# Substitutions in a minibinder against a Halalkalicoccus DUF7344 protein

Target, a DUF7344 domain-containing protein from Halalkalicoccus: MSIQTTPAEDVPTETVAEQPSISKDDLFHLLQNARRRAVLRYFAAHPGKEEFNMRAVAEAIAAWENETTVEQLSSDQRQRVYIALYQSHLPKLDDYGVIEYNQPRGLIVPTALTALFEPYLDEEFDAVPIDQRIAIPEDRSSLGSAVRSLLNR

Starting minibinder, 71 residues: HGLSLEEIAERIYEKAVEIAKEKGMDEDKVLLEVNRILFRLMPESPGEASDAIMNISYMVMDIAQERAKQQ

Predicted structure:
């Protein structure tokens, strides 16, 4: 039962045009951390995706921070981002209503509030894979070995 | 001859669900407590033991995710 015992006789029918909101102070507070910004950039790079697995987000951010691929991440690089997201940043984004975080299942649903952050993310986030910066097109005709290498990742 | 990480995660998940049922507790709260215990067991230095625990934590999340879809 809710404490809402008080006469919440608000109009239960329609709340016209009610939008979730966040104060500017809270928005800029959330933007102060690089990993929280990276989470938001990850969502922007995947428009149309409604639900995210936190492991995939954490690994992408770790690869990004360390200018490497997910396959090449060290234990330390993975763990630092995993712990920070699981214990701190995802719960904080959830507390402010920017995401809905199912922590026991590692599932993240961005809310409409995420759009308010996009003008403050420093670059257009096209999700360019880090390994593109070192990827020489070795997929020439020796494709078989290249494909096997990628599939083993 | 030990259990794989996947088998360990499955047993942890099943035990968590069993405890939740026995004590009338919210399954989600028991699963979060499992992860809190895993973090306490994680060595401060990175290495095989801490990596295994992190992977077990992820696997428990995946199992919980899959079981929710079956309900």
């Amino acid at each position: 039962m809710s404490i809402q015992t008080t006469p919440a006789e608000d109009v239960p029918t329609e709340t016209v045009a009610e939008q979730p909101s966040i104060s500017k102070d809270d928005l800029f507070h959330l933007l102060q951390n690089a990993r929280r910004r990276a989470v938001l950039r990850y969502f922007a790079a995947h428009p149309g995706k409604e639900e995210f697995n936190m492991r995939a987000v954490a690994e992408a951010i770790a690869a990004w921070e360390n200018e490497t691929t997910v396959e090449q991440l060290s234990s330390d690089q993975r763990q630092r981002v995993y712990i920070a997201l699981y214990q701190s940043h995802l719960p904080k984004l959830d507390d402010y209503g920017v995401i809905e975080y199912n922590q026991p299942r590692g599932l993240i649903v961005p809310t409409a509030l995420t759009a308010l952050f996009e003008p403050y993310l420093d670059e257009e986030f096209d999700a360019v894979p880090i390994d593109q910066r070192i990827a020489i097109p070795e997929d020439r005709s020796s494709l078989g070995s290249a494909v096997r290498s990628l599939l083993n990742r | 001859h030990g259990l794989s990480l996947e088998e360990i995660a499955e047993r942890i998940y099943e035990k968590a669900v069993e405890i939740a049922k026995e004590k009338g507790m919210d399954e989600d709260k028991v699963l979060l407590e499992v992860n809190r215990i895993l973090f306490r067991l994680m060595p401060e230095s990175p290495g095989e033991a801490s990596d295994a625990i992190m992977n077990i934590s992820y696997m428990v999340m995946d199992i919980a995710q899959e079981r929710a879809k079956q309900q």

The site is mainly helical. One target helix presents S75, R78, Q79, Y82, I83, Y86 and Q87, flanked by M54 and R55 and by the Q103–L107 segment. The binder meets it with its second and third helices. All structures and binding outcomes described here are computational predictions, not experimental measurements. Each mutant is made from the running best and compared with it.

## Y58L

The calculation favors Y58L. On the binder's third helix, leucine packs against target R55 and Y82 just as tyrosine does. The pose shifts, letting binder E27 form a salt bridge with target R105 and binder F39 reach target I83. The gain may therefore arise from reseating the binder. This mutant becomes the running best.

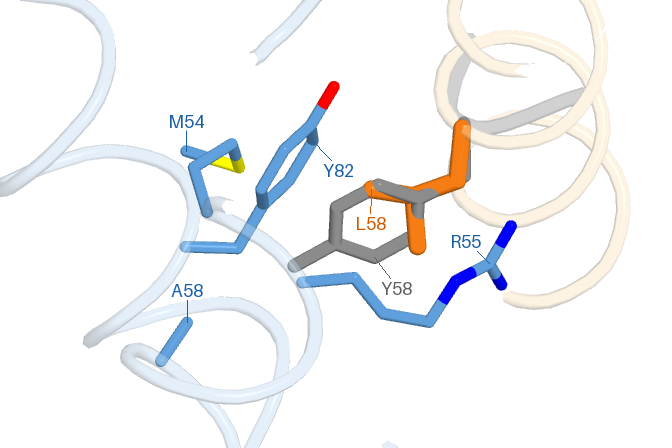
Y58L beside target M54, R55, A58 and Y82, with the old side chain gray, the new one orange and target residues blue. Throughout, dashed lines are the polar contacts of just the one model drawn; some don't hold up in repeat predictions, and the text doesn't count them.

## A64P

With A64P, the modelled interface deteriorates. The alanine, in the third helix, packs on target R105 and hydrogen-bonds to it through the backbone. Proline keeps the packing but loses the bond, and binder Q65 stops packing on R105 as the pose shifts. Proline probably distorts the helix.

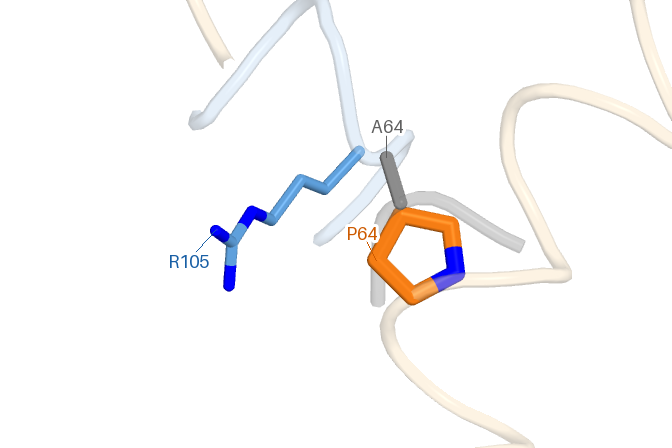
A64P with target R105.

## M61K

M61K is strongly disfavored by the calculation. This third-helix methionine lies against target M54, Y82, Y86 and R105, whereas the lysine mutant yields no reliable placement of the binder. A positive charge is plausibly ill suited to a largely hydrophobic patch bordered by arginine.

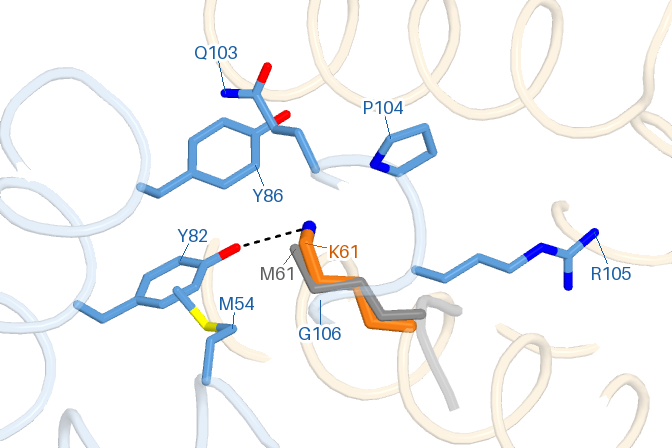
M61K among target M54, Y82, Y86 and Q103–G106.

## M61G

M61G comes out behind in the prediction, though less severely than lysine. Glycine gives up the methionine's packing and only grazes target P104 and R105. In the shifted pose, binder D28 hydrogen-bonds to target N102, while binder L32 leaves P104. Both substitutions suggest that this position needs nonpolar bulk.

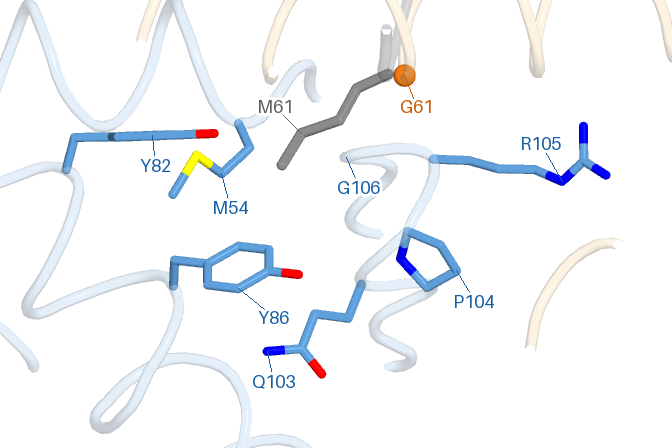
M61G among target M54, Y82, Y86 and Q103–G106.

## F39L

The modelled interface improves with F39L. On the second helix, phenylalanine contacts target Y82, I83, Y86 and Q87, and leucine retains all but I83. Target R105 also loses its salt bridge with binder E27 and its packing with binder A64. These losses do not explain the gain, although a smaller side chain may fit more comfortably. F39L joins Y58L in the running best.

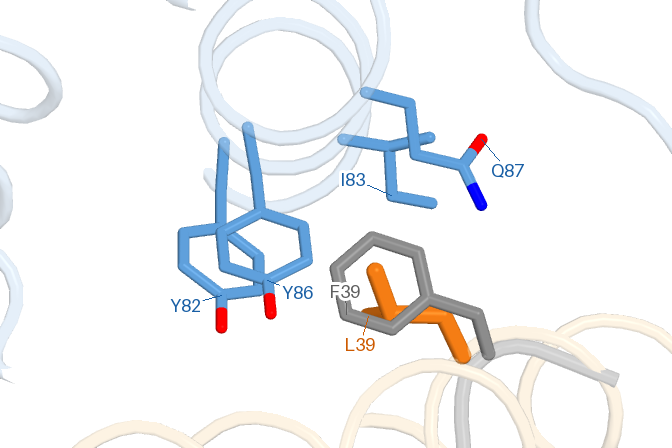
F39L with target Y82, I83, Y86 and Q87, the old binder laid onto the new pose.

## D51N

D51N is predicted to be very harmful. Both side chains touch target S75 from the third helix, but the amide removes a negative charge. Binder L39 loses target Y82, and binder M42 loses target I83. New contacts, from binder E27 and A64 to target R105 and binder P46 to target D76, apparently fail to compensate. The packing at position 51 itself offers no explanation.

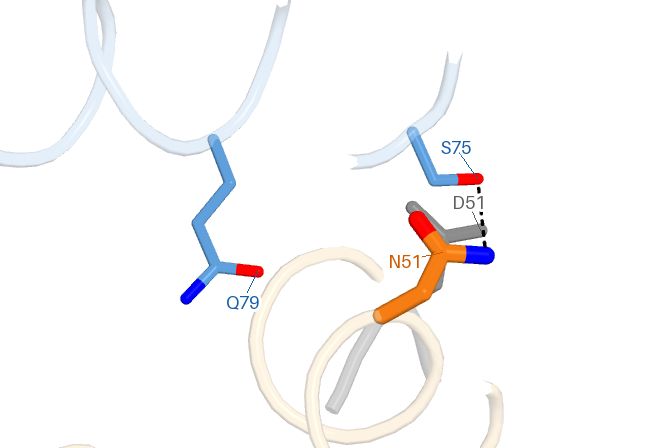
D51N with target S75 and Q79.

## D51N/A68L

The pair D51N/A68L also falls far behind in the prediction. Binder N51 still touches target S75 and now hydrogen-bonds to target D76, while L68, late in the third helix, packs on target R105 as alanine does. Binder L39 again loses target Y82. Since D51N alone incurs a large penalty, A68L provides no evident rescue, and its own effect is unresolved.

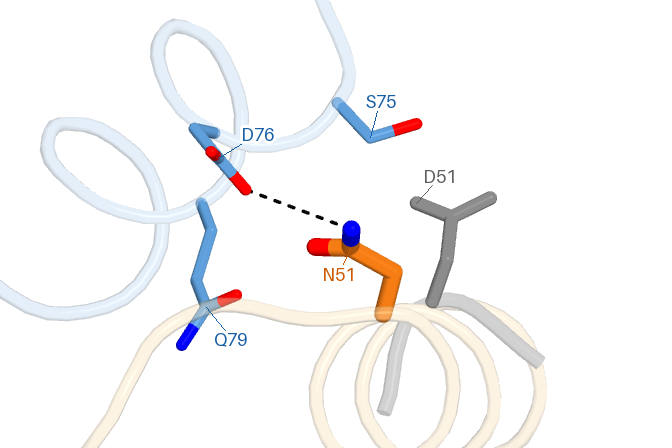
D51N in the double mutant, with target S75, D76 and Q79.

## L32E

The calculation heavily disfavors L32E. Like leucine, glutamate packs on target Q103 and P104 from the second helix, but it presumably pays for shielding a charge from water against the proline ring. Despite some new contacts elsewhere, binder D51 loses target S75 and binder Q65 stops packing on target R105.

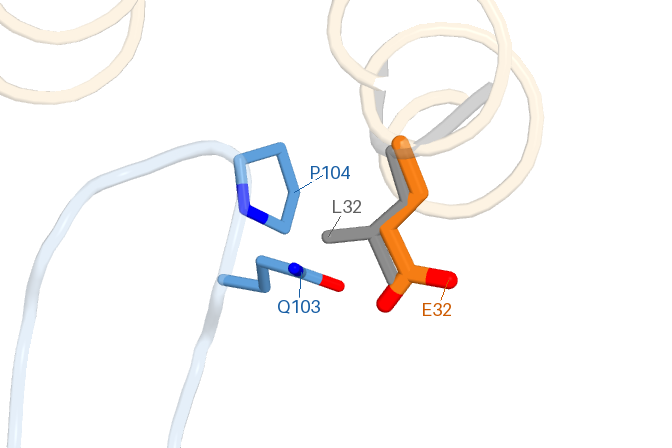
L32E with target Q103 and P104, the old binder laid onto the new pose.

## D28W

D28W causes a marked deterioration of the modelled interface. The second-helix aspartate packs on target P104 and forms a salt bridge with target R105. With tryptophan, the binder cannot be positioned with any certainty. Loss of the charge pair, the bulk of the indole, or both could be responsible.

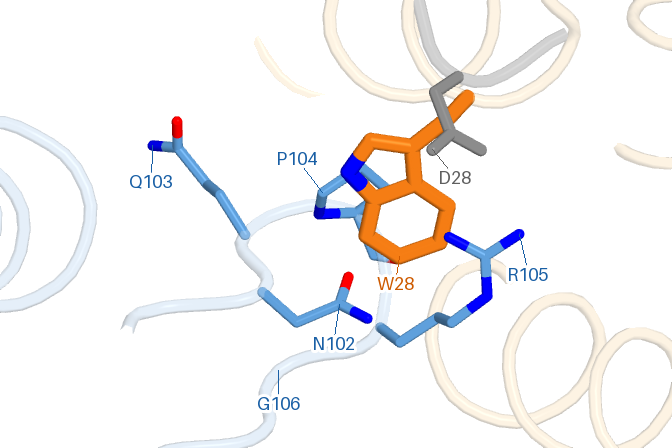
D28W beside target N102–G106, the mutant laid onto the earlier design's pose.

## M42I/L58Y

Together, M42I/L58Y come out ahead in the prediction. On the second helix, isoleucine keeps the methionine's contacts with target Q79 and I83 and adds Y82. The restored tyrosine at 58 packs on target M54 as well as R55 and Y82. Binder L39 reaches target I83, binder S57 packs on target Y82, and binder N55 hydrogen-bonds to target R55.

Closer packing around Y82 is a reasonable explanation, but neither substitution can be credited separately. The earlier advantage of leucine at 58 may depend on its neighbors. The running best now differs from the start by F39L/M42I.

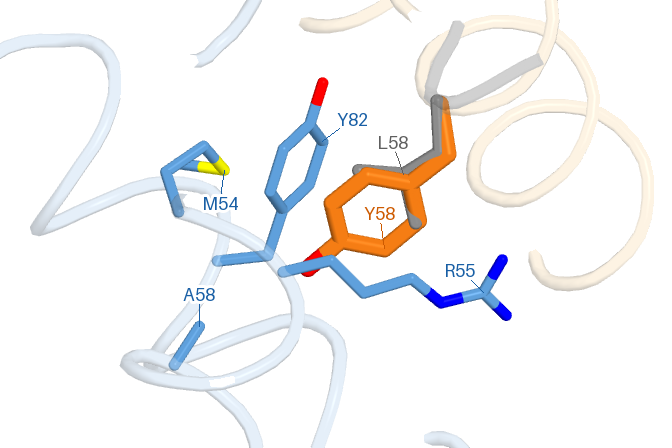
L58Y in the double mutant, with target M54, R55, A58 and Y82.

## S57A

S57A is predicted to be highly harmful. The third-helix serine packs on target Y82 and hydrogen-bonds to it, whereas alanine makes only marginal contact. Binder I42 also loses target I83. So large an effect from removing a hydroxyl suggests that this bond helps align the surrounding packing.

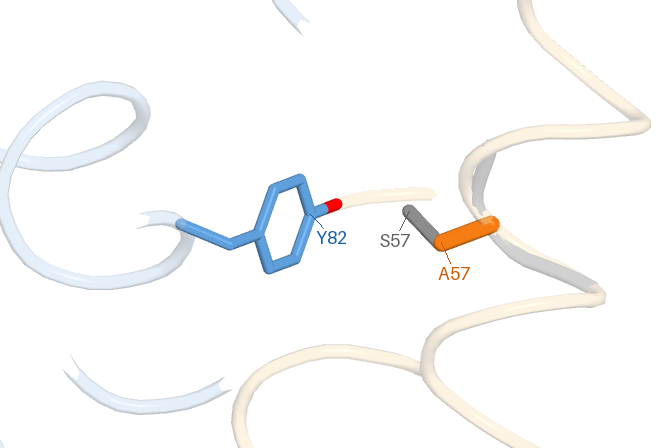
S57A with target Y82, the old binder laid onto the new pose.

## S50G/D51N

For S50G/D51N, the prediction is essentially unchanged, and the running best stands. Early in the third helix, glycine loses the serine's hydrogen bond to target Q79, but the backbone of binder G47 forms one instead. Binder N51 touches target S75 without the aspartate's hydrogen bond, and binder L39 loses target I83. The earlier cost of D51N is absent, which could reflect either S50G or the intervening M42I/L58Y.

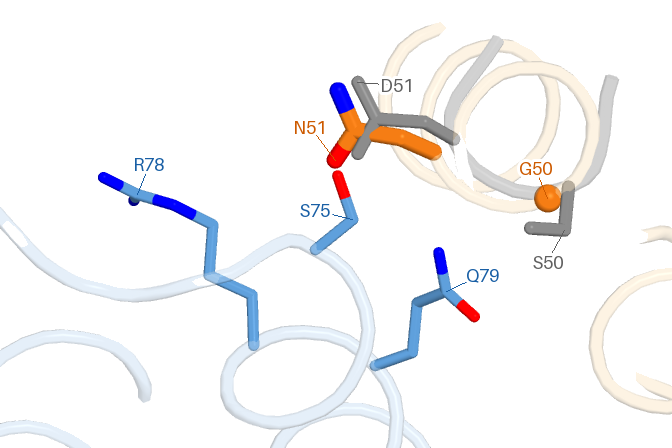
S50G/D51N with target S75, R78 and Q79.

## L39F

The reversion L39F is sharply disfavored by the calculation. Phenylalanine contacts the same target residues as leucine: Y82, I83, Y86 and Q87. However, binder I42 loses target Y82 and binder Y58 loses target M54, suggesting that the larger ring holds its neighbors away. Leucine is thus preferred in both backgrounds examined.

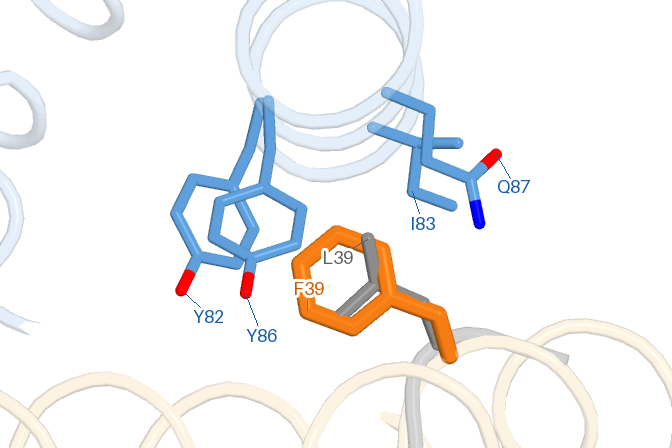
L39F with target Y82, I83, Y86 and Q87.

## K69R

K69R is predicted to be harmless but brings no advantage, and is not retained. Neither side chain makes a lasting target contact from the end of the third helix, consistent with an indifferent exchange of positive residues.

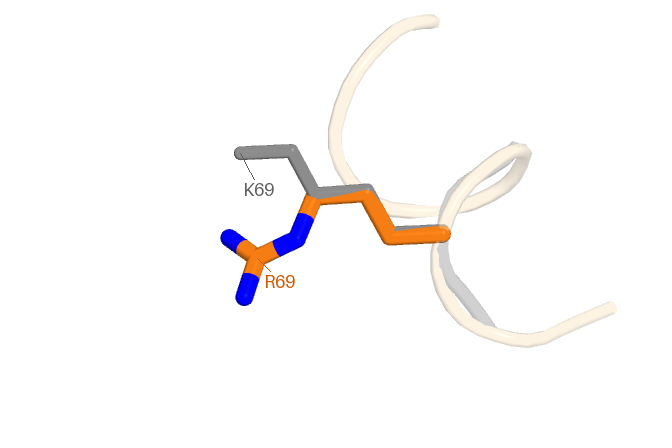
K69R, with no target residue close enough to be drawn.

## S50G

S50G alone leaves the modelled interface about as good as before. Glycine scarcely reaches target Q79, and the backbone of binder G47 again takes over the hydrogen bonding, which may explain the tolerance. The running best keeps serine.

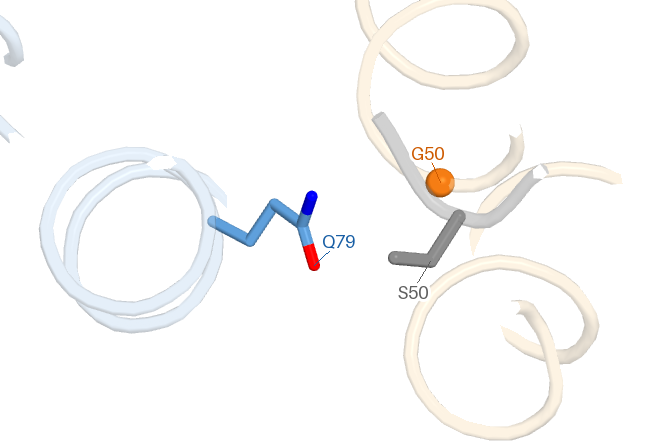
S50G with target Q79.

## S57Y/Q65K

S57Y/Q65K comes out far behind in the prediction, with no dependable binding pose. In the running best, binder S57 hydrogen-bonds to target Y82, while binder Q65 bonds to the backbone of target R105 and packs on R105 and L107. Tyrosine might crowd Y82, and lysine might repel R105, but their effects cannot be separated.

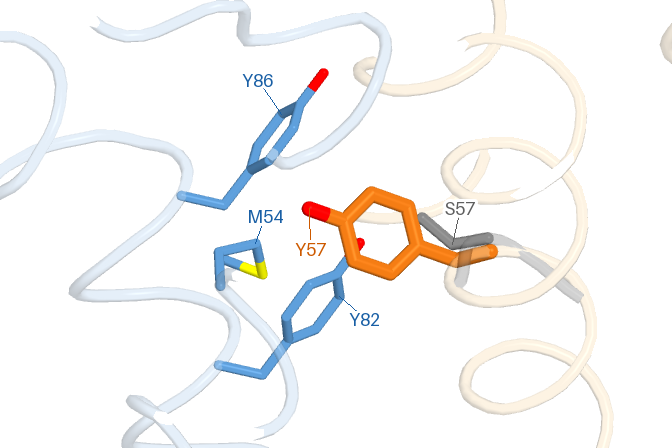
S57Y in the double mutant, with target M54, Y82 and Y86, laid onto the earlier design's pose.

## The resulting design and its requirements

The best design overall carries F39L/M42I. It is strongly favored over the start by the calculation, and its interface is predicted with confidence.

Final sequence: HGLSLEEIAERIYEKAVEIAKEKGMDEDKVLLEVNRILLRLIPESPGEASDAIMNISYMVMDIAQERAKQQ

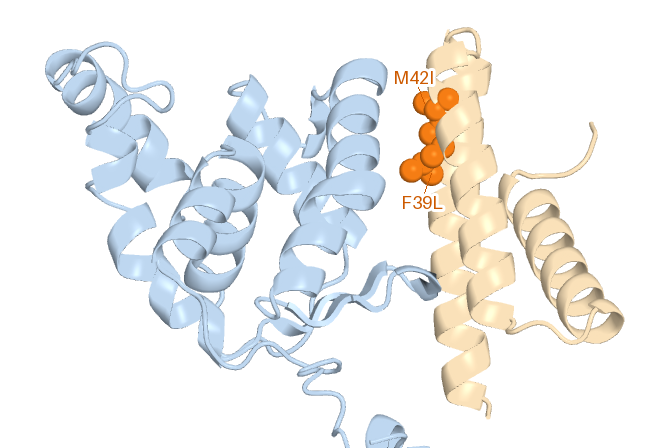
The final complex, with the target pale blue, the binder pale orange and side chains that differ from the start as orange spheres.

The predictions favor close, largely nonpolar packing around target Y82, I83 and Y86. On the binder, this means leucine rather than phenylalanine at 39, methionine at 61, and isoleucine at 42 paired with tyrosine at 58, although leucine can also serve at 58. A small hydroxyl-bearing side chain at 57 supplies an apparently important hydrogen bond to target Y82.

Against target Q103–R105, the calculation favors hydrophobic binder L32, acidic D28 and an undistorted helix at A64, with Q65 bonding to the target backbone. Near target S75, aspartate is the safer choice at binder position 51, while S50G and K69R are tolerated. The changes to avoid, as predicted, are charged residues at 32 or 61, loss of the side chain at 61 or the hydroxyl at 57, proline at 64, tryptophan at 28 and the pair S57Y/Q65K.